Interviewer: The target is a CprB tetracyclin repressor-like C-terminal domain-containing protein from Leucobacter sp. wl10: MIVITQSVLVSAAKEFSERGYGGADMRKVFGGDHDPARVEEQRHEVANAIMDSEGTAMREAQRQAVAAADSALDRLERVFAAVGRLMADEPVVRAGMRLAAEARHEFPDRVIDPYGTWHAFLLQTLEQARDEGVLRDDFDTRSVAWALVAVGYGAKDLAAYTGDWSMLPESLSRSLGYVLDGIRA

The starting binder is a nanobody: DVQLVESGGGSVQAGGSLRLSCAASGRTSSLYVMAWFRQAPGKEREFVVAIRPFSGYTSYADSVKGRFTISVDNAKDTVYLQMNSLKPEDTAVYYCAAGTTSHRKSGRINYWGLGTQVTVSS

Computed backbone of the complex, before any changes:
Amino acid sequence: MIVITQSVLVSAAKEFSERGYGGADMRKVFGGDHDPARVEEQRHEVANAIMDSEGTAMREAQRQAVAAADSALDRLERVFAAVGRLMADEPVVRAGMRLAAEARHEFPDRVIDPYGTWHAFLLQTLEQARDEGVLRDDFDTRSVAWALVAVGYGAKDLAAYTGDWSMLPESLSRSLGYVLDGIRA
Amino acid sequence: DVQLVESGGGSVQAGGSLRLSCAASGRTSSLYVMAWFRQAPGKEREFVVAIRPFSGYTSYADSVKGRFTISVDNAKDTVYLQMNSLKPEDTAVYYCAAGTTSHRKSGRINYWGLGTQVTVSS
Repeated sequence: MIVITQSVLVSAAKEFSERGYGGADMRKVFGGDHDPARVEEQRHEVANAIMDSEGTAMREAQRQAVAAADSALDRLERVFAAVGRLMADEPVVRAGMRLAAEARHEFPDRVIDPYGTWHAFLLQTLEQARDEGVLRDDFDTRSVAWALVAVGYGAKDLAAYTGDWSMLPESLSRSLGYVLDGIRA
Repeated sequence: DVQLVESGGGSVQAGGSLRLSCAASGRTSSLYVMAWFRQAPGKEREFVVAIRPFSGYTSYADSVKGRFTISVDNAKDTVYLQMNSLKPEDTAVYYCAAGTTSHRKSGRINYWGLGTQVTVSS
């Protein structure tokens, strides 16, 4: 059993965020252990810890956003804002999201499908907004939910490409707003 | 903390149906996943199905796909397992499970119910 301190978690998160699961250098994270079998065990265990930490942070932020929301569209806006702030502020969240999206096959004992999870949430929320009478009735909610997944991951990828995470909360909220303006009644 | 109470178990003939319920109480807002596991006599507890209550996303073991359906009523913090086209090999104690992470391996699950017996006769 390897010891995973906060310092190790953050160091590994930086490596996974920048280089992905297979590319991360565990020697930079744990130091002088060169045994290949030990290195792969370390990689897998610290990735699990990162995903646990990301899931906890994400769930809490989403729960708070939902509790504060007055309507389905307000909920969507608050969730996008909360997720954007988490990604901008928390390297562990960024790493956990990248691991779930790119390396999920390395973790068959986890329930991981980030695109499916986000699509299910977005579809459910848009259908509730339609039931509330605030959306047009001439579009396919499943297709708009798909587009919002693409927008969210696209904004994250652009932030990663430029290295400018500070603008991500504003970029996500603005992009959501453009889509919502197109579907409001 | 979180308490999980199963109901709906019983005996049916092969091809029949049963519906299990699991009511969660306590600090349910911390739950990331709810799941059903099962354990046949002499075997290890195995994953059957999970649902992520926040999004409604579901994941099924291959052996039950197309026959079992999980759903959630978030207002009641209750999950349901509709089991159709039951086979004798589905005979087991069915356990409701809940976790604070996305892990589905039994050793990583945080909360367990006491189980409900399902028996499927030939």

Where do they meet?

Designer: Numbering sequentially along each chain, the binder's CDR2 loop lies against target helices around Gln62, Val66, Thr117 and Phe121. CDR3 follows the target loop from Asp109 to Val111 and reaches Asp52, while CDR1 sits by target Arg59. All structures and outcomes here come from computation, not measurement. Each trial alters the best design so far, the parent.

Interviewer: What does S102W do in CDR3?

Designer: It ranks far worse. Binder Ser102 hydrogen-bonds to target Arg110 and pairs backbones with Val111. Tryptophan leaves no reliable binding model, perhaps because it is too bulky here.

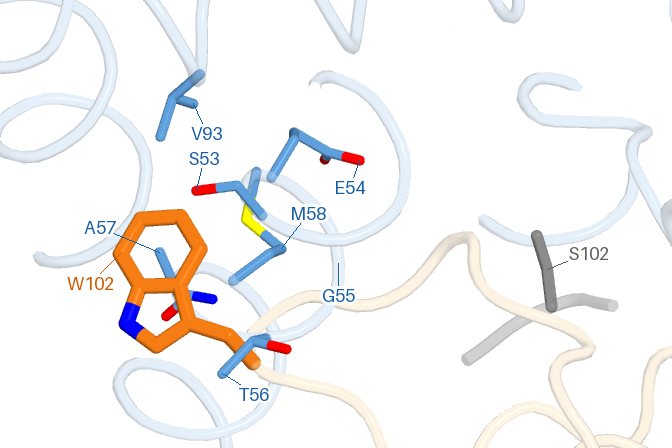
S102W is overlaid on the parent's pose, with the old side chain gray, the new one orange and target residues, including Gly55 and Met58, blue. Throughout, dashed lines are the polar contacts of just the one model drawn; some don't hold up in repeat predictions, and the text doesn't count them.

Interviewer: And S55E in CDR2?

Designer: Computed binding goes down sharply. Binder Ser55 rests against target Thr117 and Phe121, where a longer, charged side chain may fit poorly. The variant's placement is uncertain.

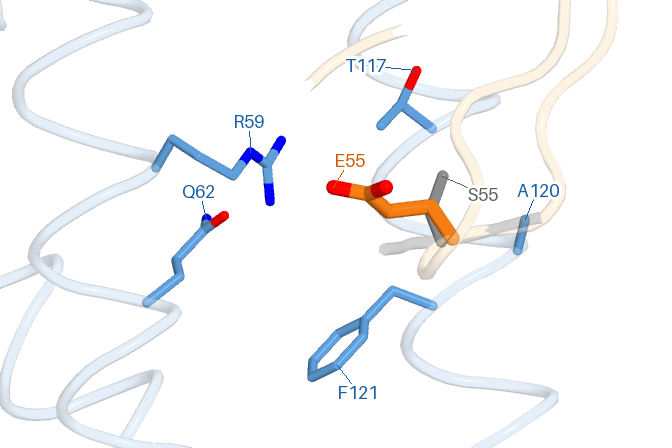
S55E is overlaid on the parent's pose near target Thr117 and Phe121.

Interviewer: What about S29L in CDR1?

Designer: Predicted affinity is lower. Binder Ser29 only grazes target Arg63 and the variant cannot be placed reliably, so the contacts offer no explanation.

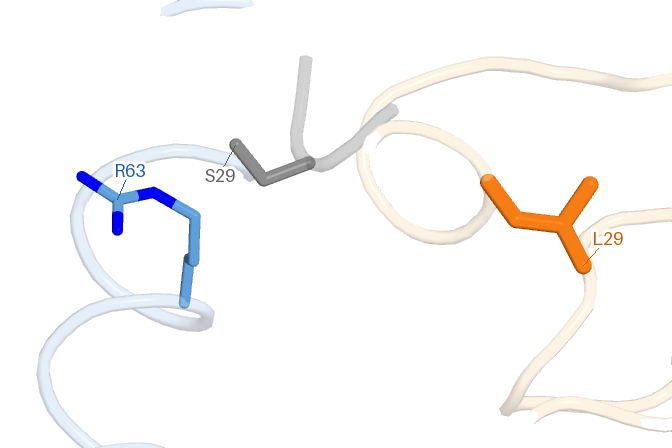
S29L is overlaid on the parent's pose near target Arg63.

Interviewer: How does Y57I fare in CDR2?

Designer: It is predicted to be very harmful. Binder Tyr57 lies against target Val111, Asp113, Gly116 and Thr117, hydrogen-bonding to Asp113. Isoleucine has neither ring nor hydroxyl, which may be why no convincing complex emerges.

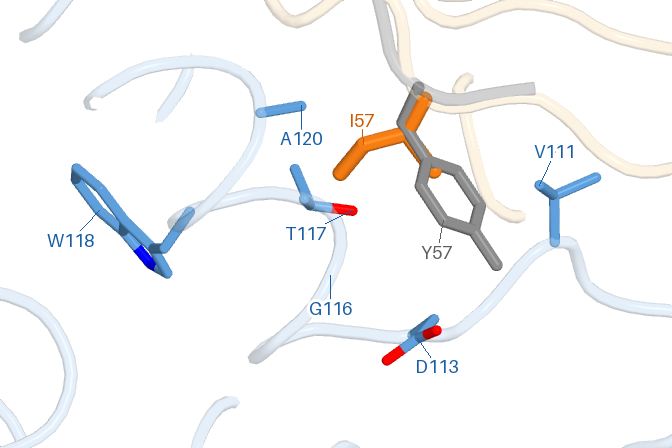
Y57I is overlaid on the parent's pose near target Asp113, Gly116 and Thr117.

Interviewer: And nearby, F54Q?

Designer: That ranks far worse. Binder Phe54 nestles against target Gln62, Val66 and Phe121. Polar glutamine yields no dependable pose and is probably a poor match for this largely hydrophobic patch.

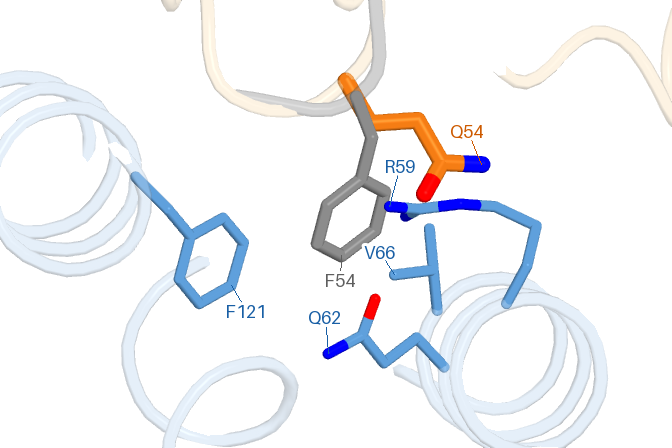
F54Q is overlaid on the parent's pose near target Gln62, Val66 and Phe121.

Interviewer: What happens with Y57R?

Designer: Predicted affinity is much lower. Arginine could in principle pair with target Asp113, but the binding mode is unresolved. Positive charge apparently cannot replace the tyrosine's fit.

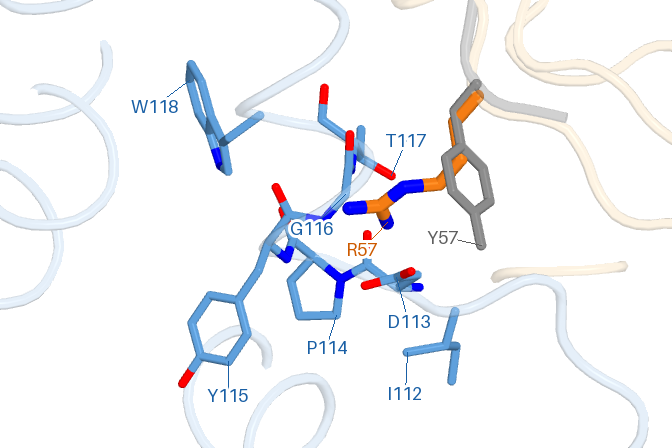
Y57R is overlaid on the parent's pose near target Asp113 and Thr117.

Interviewer: And R52Y, also in CDR2?

Designer: It ranks better and becomes the parent. Tyrosine keeps the arginine's hydrogen bond to the backbone of target Val111 and adds packing against that residue. Binder Phe47 now meets Val111 too, while binder Tyr57 leaves it and binder Tyr32 leaves target Gly55. Better nonpolar cover for the valine may explain the gain.

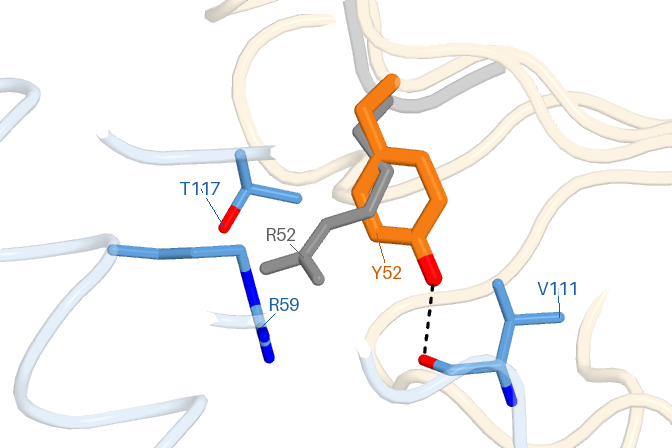
R52Y is shown with target Arg59, Val111 and Thr117.

Interviewer: What does R104M do in CDR3?

Designer: Computed binding goes up, and the swap is kept. Methionine loses the arginine's hydrogen bond to the target's Pro108 backbone and its packing against Asp109 and Arg110. It retains backbone pairing with Asp109 and contact with Val111, which plausibly prefers a nonpolar neighbour.

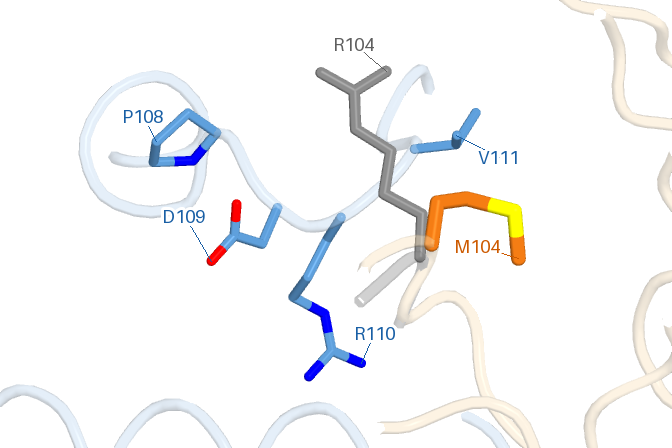
R104M is shown with target Pro108 through Val111.

Interviewer: And R108A, further along CDR3?

Designer: It ranks worse. Neither binder Arg108 nor the alanine touches the target consistently, so direct contacts do not explain this.

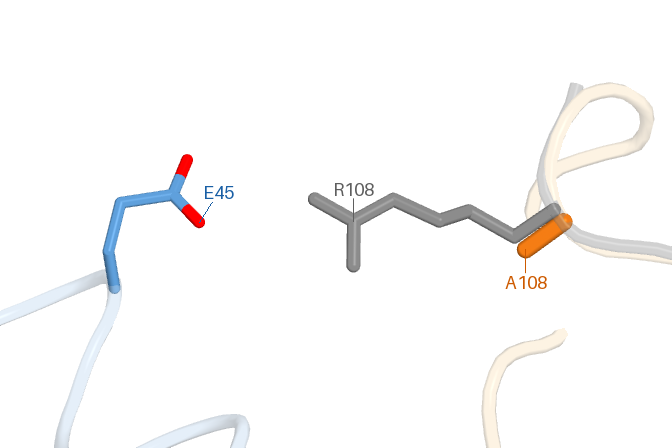
R108A is shown with target Glu45.

Interviewer: What about S30A in CDR1?

Designer: It is predicted to be harmless, with no real gain, so the parent stays. Binder Ser30 only brushes target Arg59 and Arg63, and alanine still brushes Arg59.

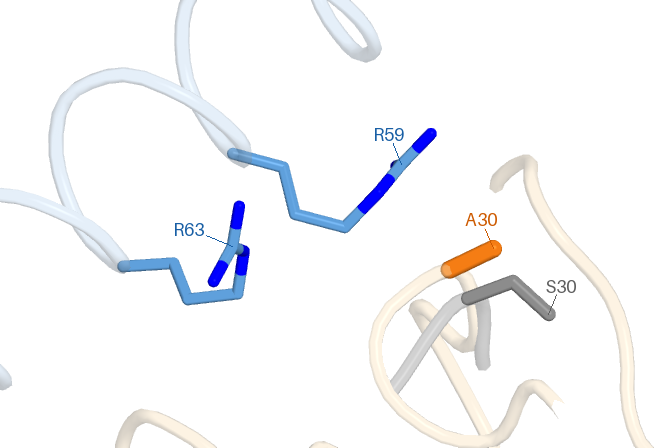
S30A is shown with target Arg59 and Arg63.

Interviewer: How does K105E fare in CDR3?

Designer: Computed binding goes down steeply. Binder Lys105 forms a salt bridge with target Asp109. Glutamate would put like charges together, a likely reason the variant has no trustworthy pose.

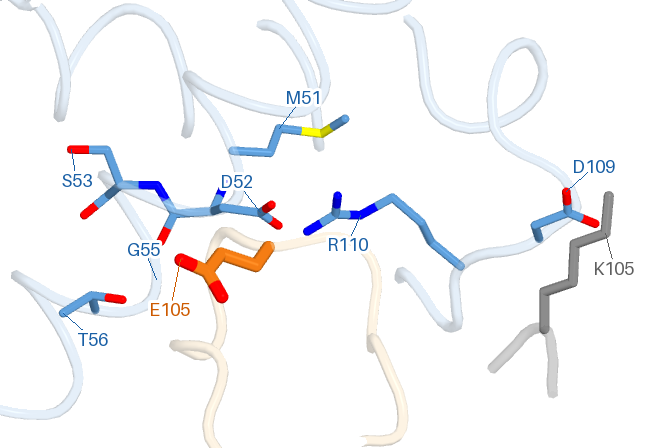
K105E is overlaid on the parent's pose near target Asp52, Asp109 and Arg110.

Interviewer: And S102N?

Designer: Predicted affinity is higher, making this the new parent. Asparagine preserves the serine's hydrogen bonds to target Arg110 and Val111, packs against both, and adds a hydrogen bond to the Val111 backbone. A modestly larger polar group seems to fit where tryptophan does not. Elsewhere, binder Ser55 gains contact with target Ala120, and binder Ser29 loses a backbone hydrogen bond to target Arg63.

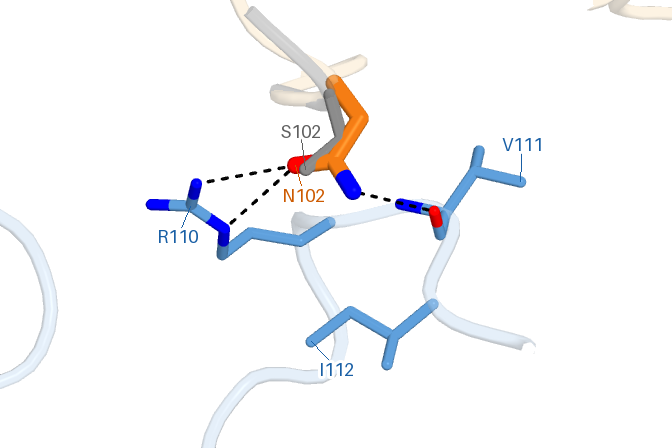
S102N is shown with target Arg110, Val111 and Ile112.

Interviewer: What does T100P do in the same loop?

Designer: It is predicted to be harmful. The backbone of binder Thr100 hydrogen-bonds to target Arg59, whereas proline makes no lasting contact. Its ring may bend the backbone out of position.

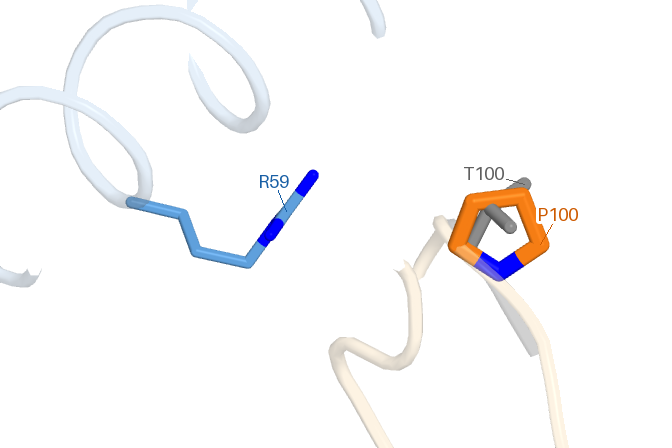
T100P is shown with target Arg59.

Interviewer: And next door, G99N?

Designer: It ranks about the same and is not kept. Neither glycine nor asparagine steadily engages the target from there.

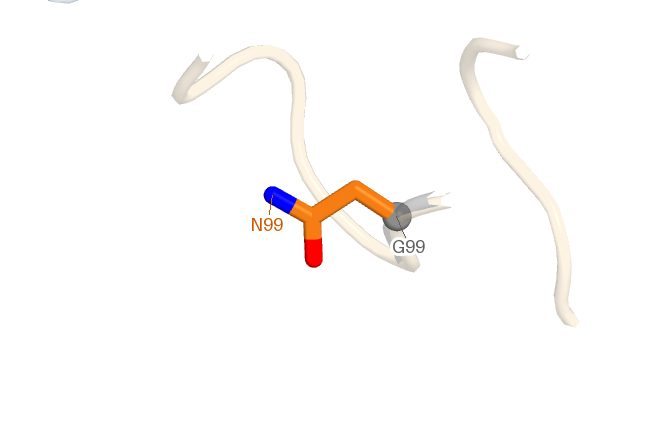
G99N is shown with no target residue near enough to draw.

Interviewer: What about T101V?

Designer: Computed binding goes down. Both side chains lie against target Asp52, and binder Tyr52 even regains packing against target Val111. The contacts do not settle the cause, but threonine's hydroxyl may suit the acidic neighbour better than a methyl does.

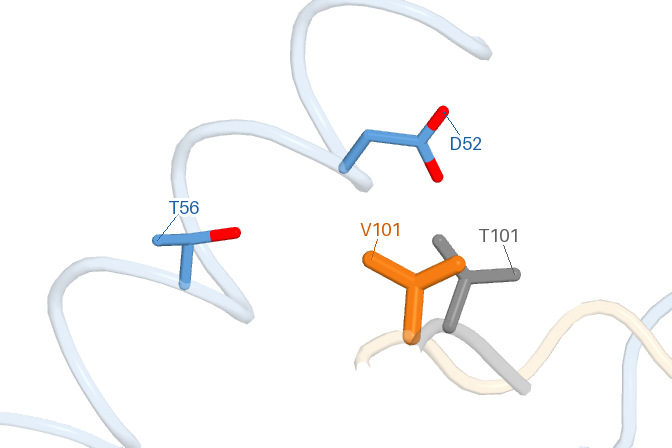
T101V is shown with target Asp52 and Thr56.

Interviewer: And the same exchange as T100V?

Designer: Predicted affinity is essentially unchanged, so the parent stands. Unlike proline, valine keeps the backbone hydrogen bond to target Arg59, suggesting that the main chain is what matters here.

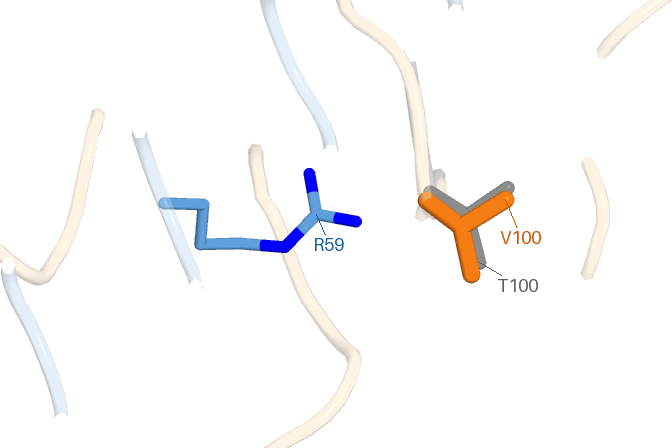
T100V is shown with target Arg59.

Interviewer: How does L31F fare in CDR1?

Designer: It ranks about level and is not carried forward. Leucine and phenylalanine both merely skim target Arg59. Binder Phe47 picks up contact with target Val111, without evident benefit.

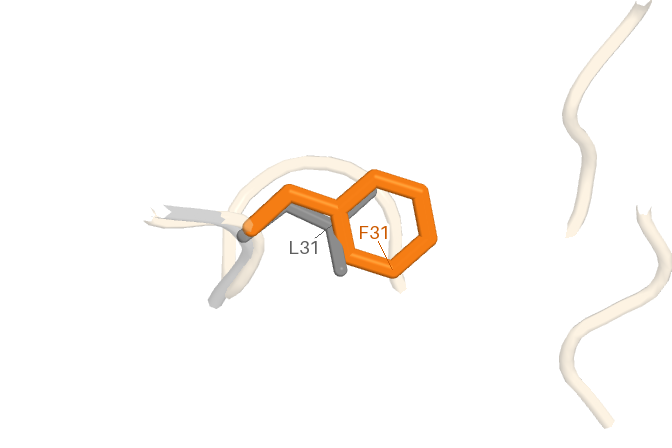
L31F is shown with no target residue near enough to draw.

Interviewer: And Y57N?

Designer: It ranks far worse. Asparagine hydrogen-bonds to target Asp113 and Thr117 but loses the tyrosine's packing against Asp113. Binder Phe54 loses its backbone hydrogen bond to target Gln124, binder Ser55 shifts from target Ala120 to Thr117, and binder Tyr52 from target Thr117 to Val111. Taken with isoleucine and arginine, this suggests the aromatic ring matters beyond hydrogen bonding.

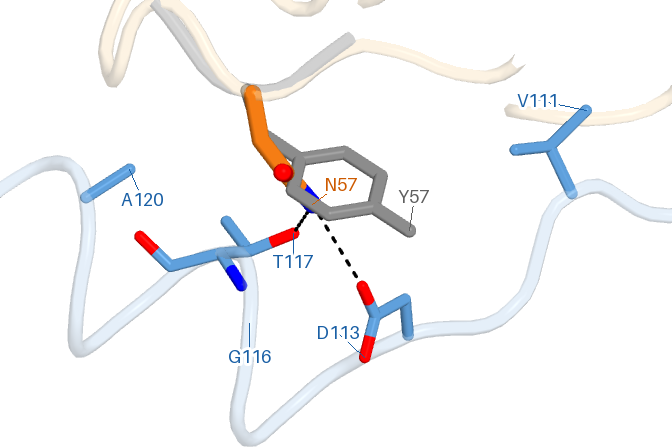
Y57N is shown with target Asp113, Gly116 and Thr117.

Interviewer: Which design is best overall?

Designer: R52Y/S102N/R104M, which ranks far better than the start and has a confidently predicted interface: DVQLVESGGGSVQAGGSLRLSCAASGRTSSLYVMAWFRQAPGKEREFVVAIYPFSGYTSYADSVKGRFTISVDNAKDTVYLQMNSLKPEDTAVYYCAAGTTNHMKSGRINYWGLGTQVTVSS

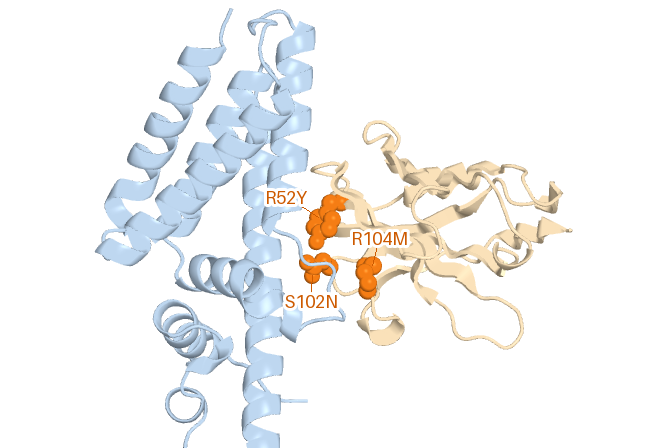
The final complex shows the target in pale blue, the binder in pale orange and the R52Y/S102N/R104M side chains as orange spheres.

Interviewer: What does this target want from a binder?

Designer: The predictions favor aromatic residues in CDR2: Phe54 against target Val66 and Phe121, Tyr57 across target Asp113 to Thr117, and Tyr52 reaching the target's Val111 backbone, with a small Ser55 among them.

In CDR3, they favor backbone pairing with the target loop through a compact, polar Asn102 and a nonpolar Met104, plus a positive Lys105 opposite target Asp109. Binder Thr101 sits against target Asp52, and binder His103 links target Asp52 and Arg110, though no swap tests that histidine.

They disfavor losing the rings at binder positions 54 and 57, and placing glutamate at 55 or 105, great bulk at 102, proline at 100 or valine at 101. Binder Ser29 and Arg108 are also better retained despite scant contact, while positions 30, 31 and 99 tolerate the swaps tried without predicted gain.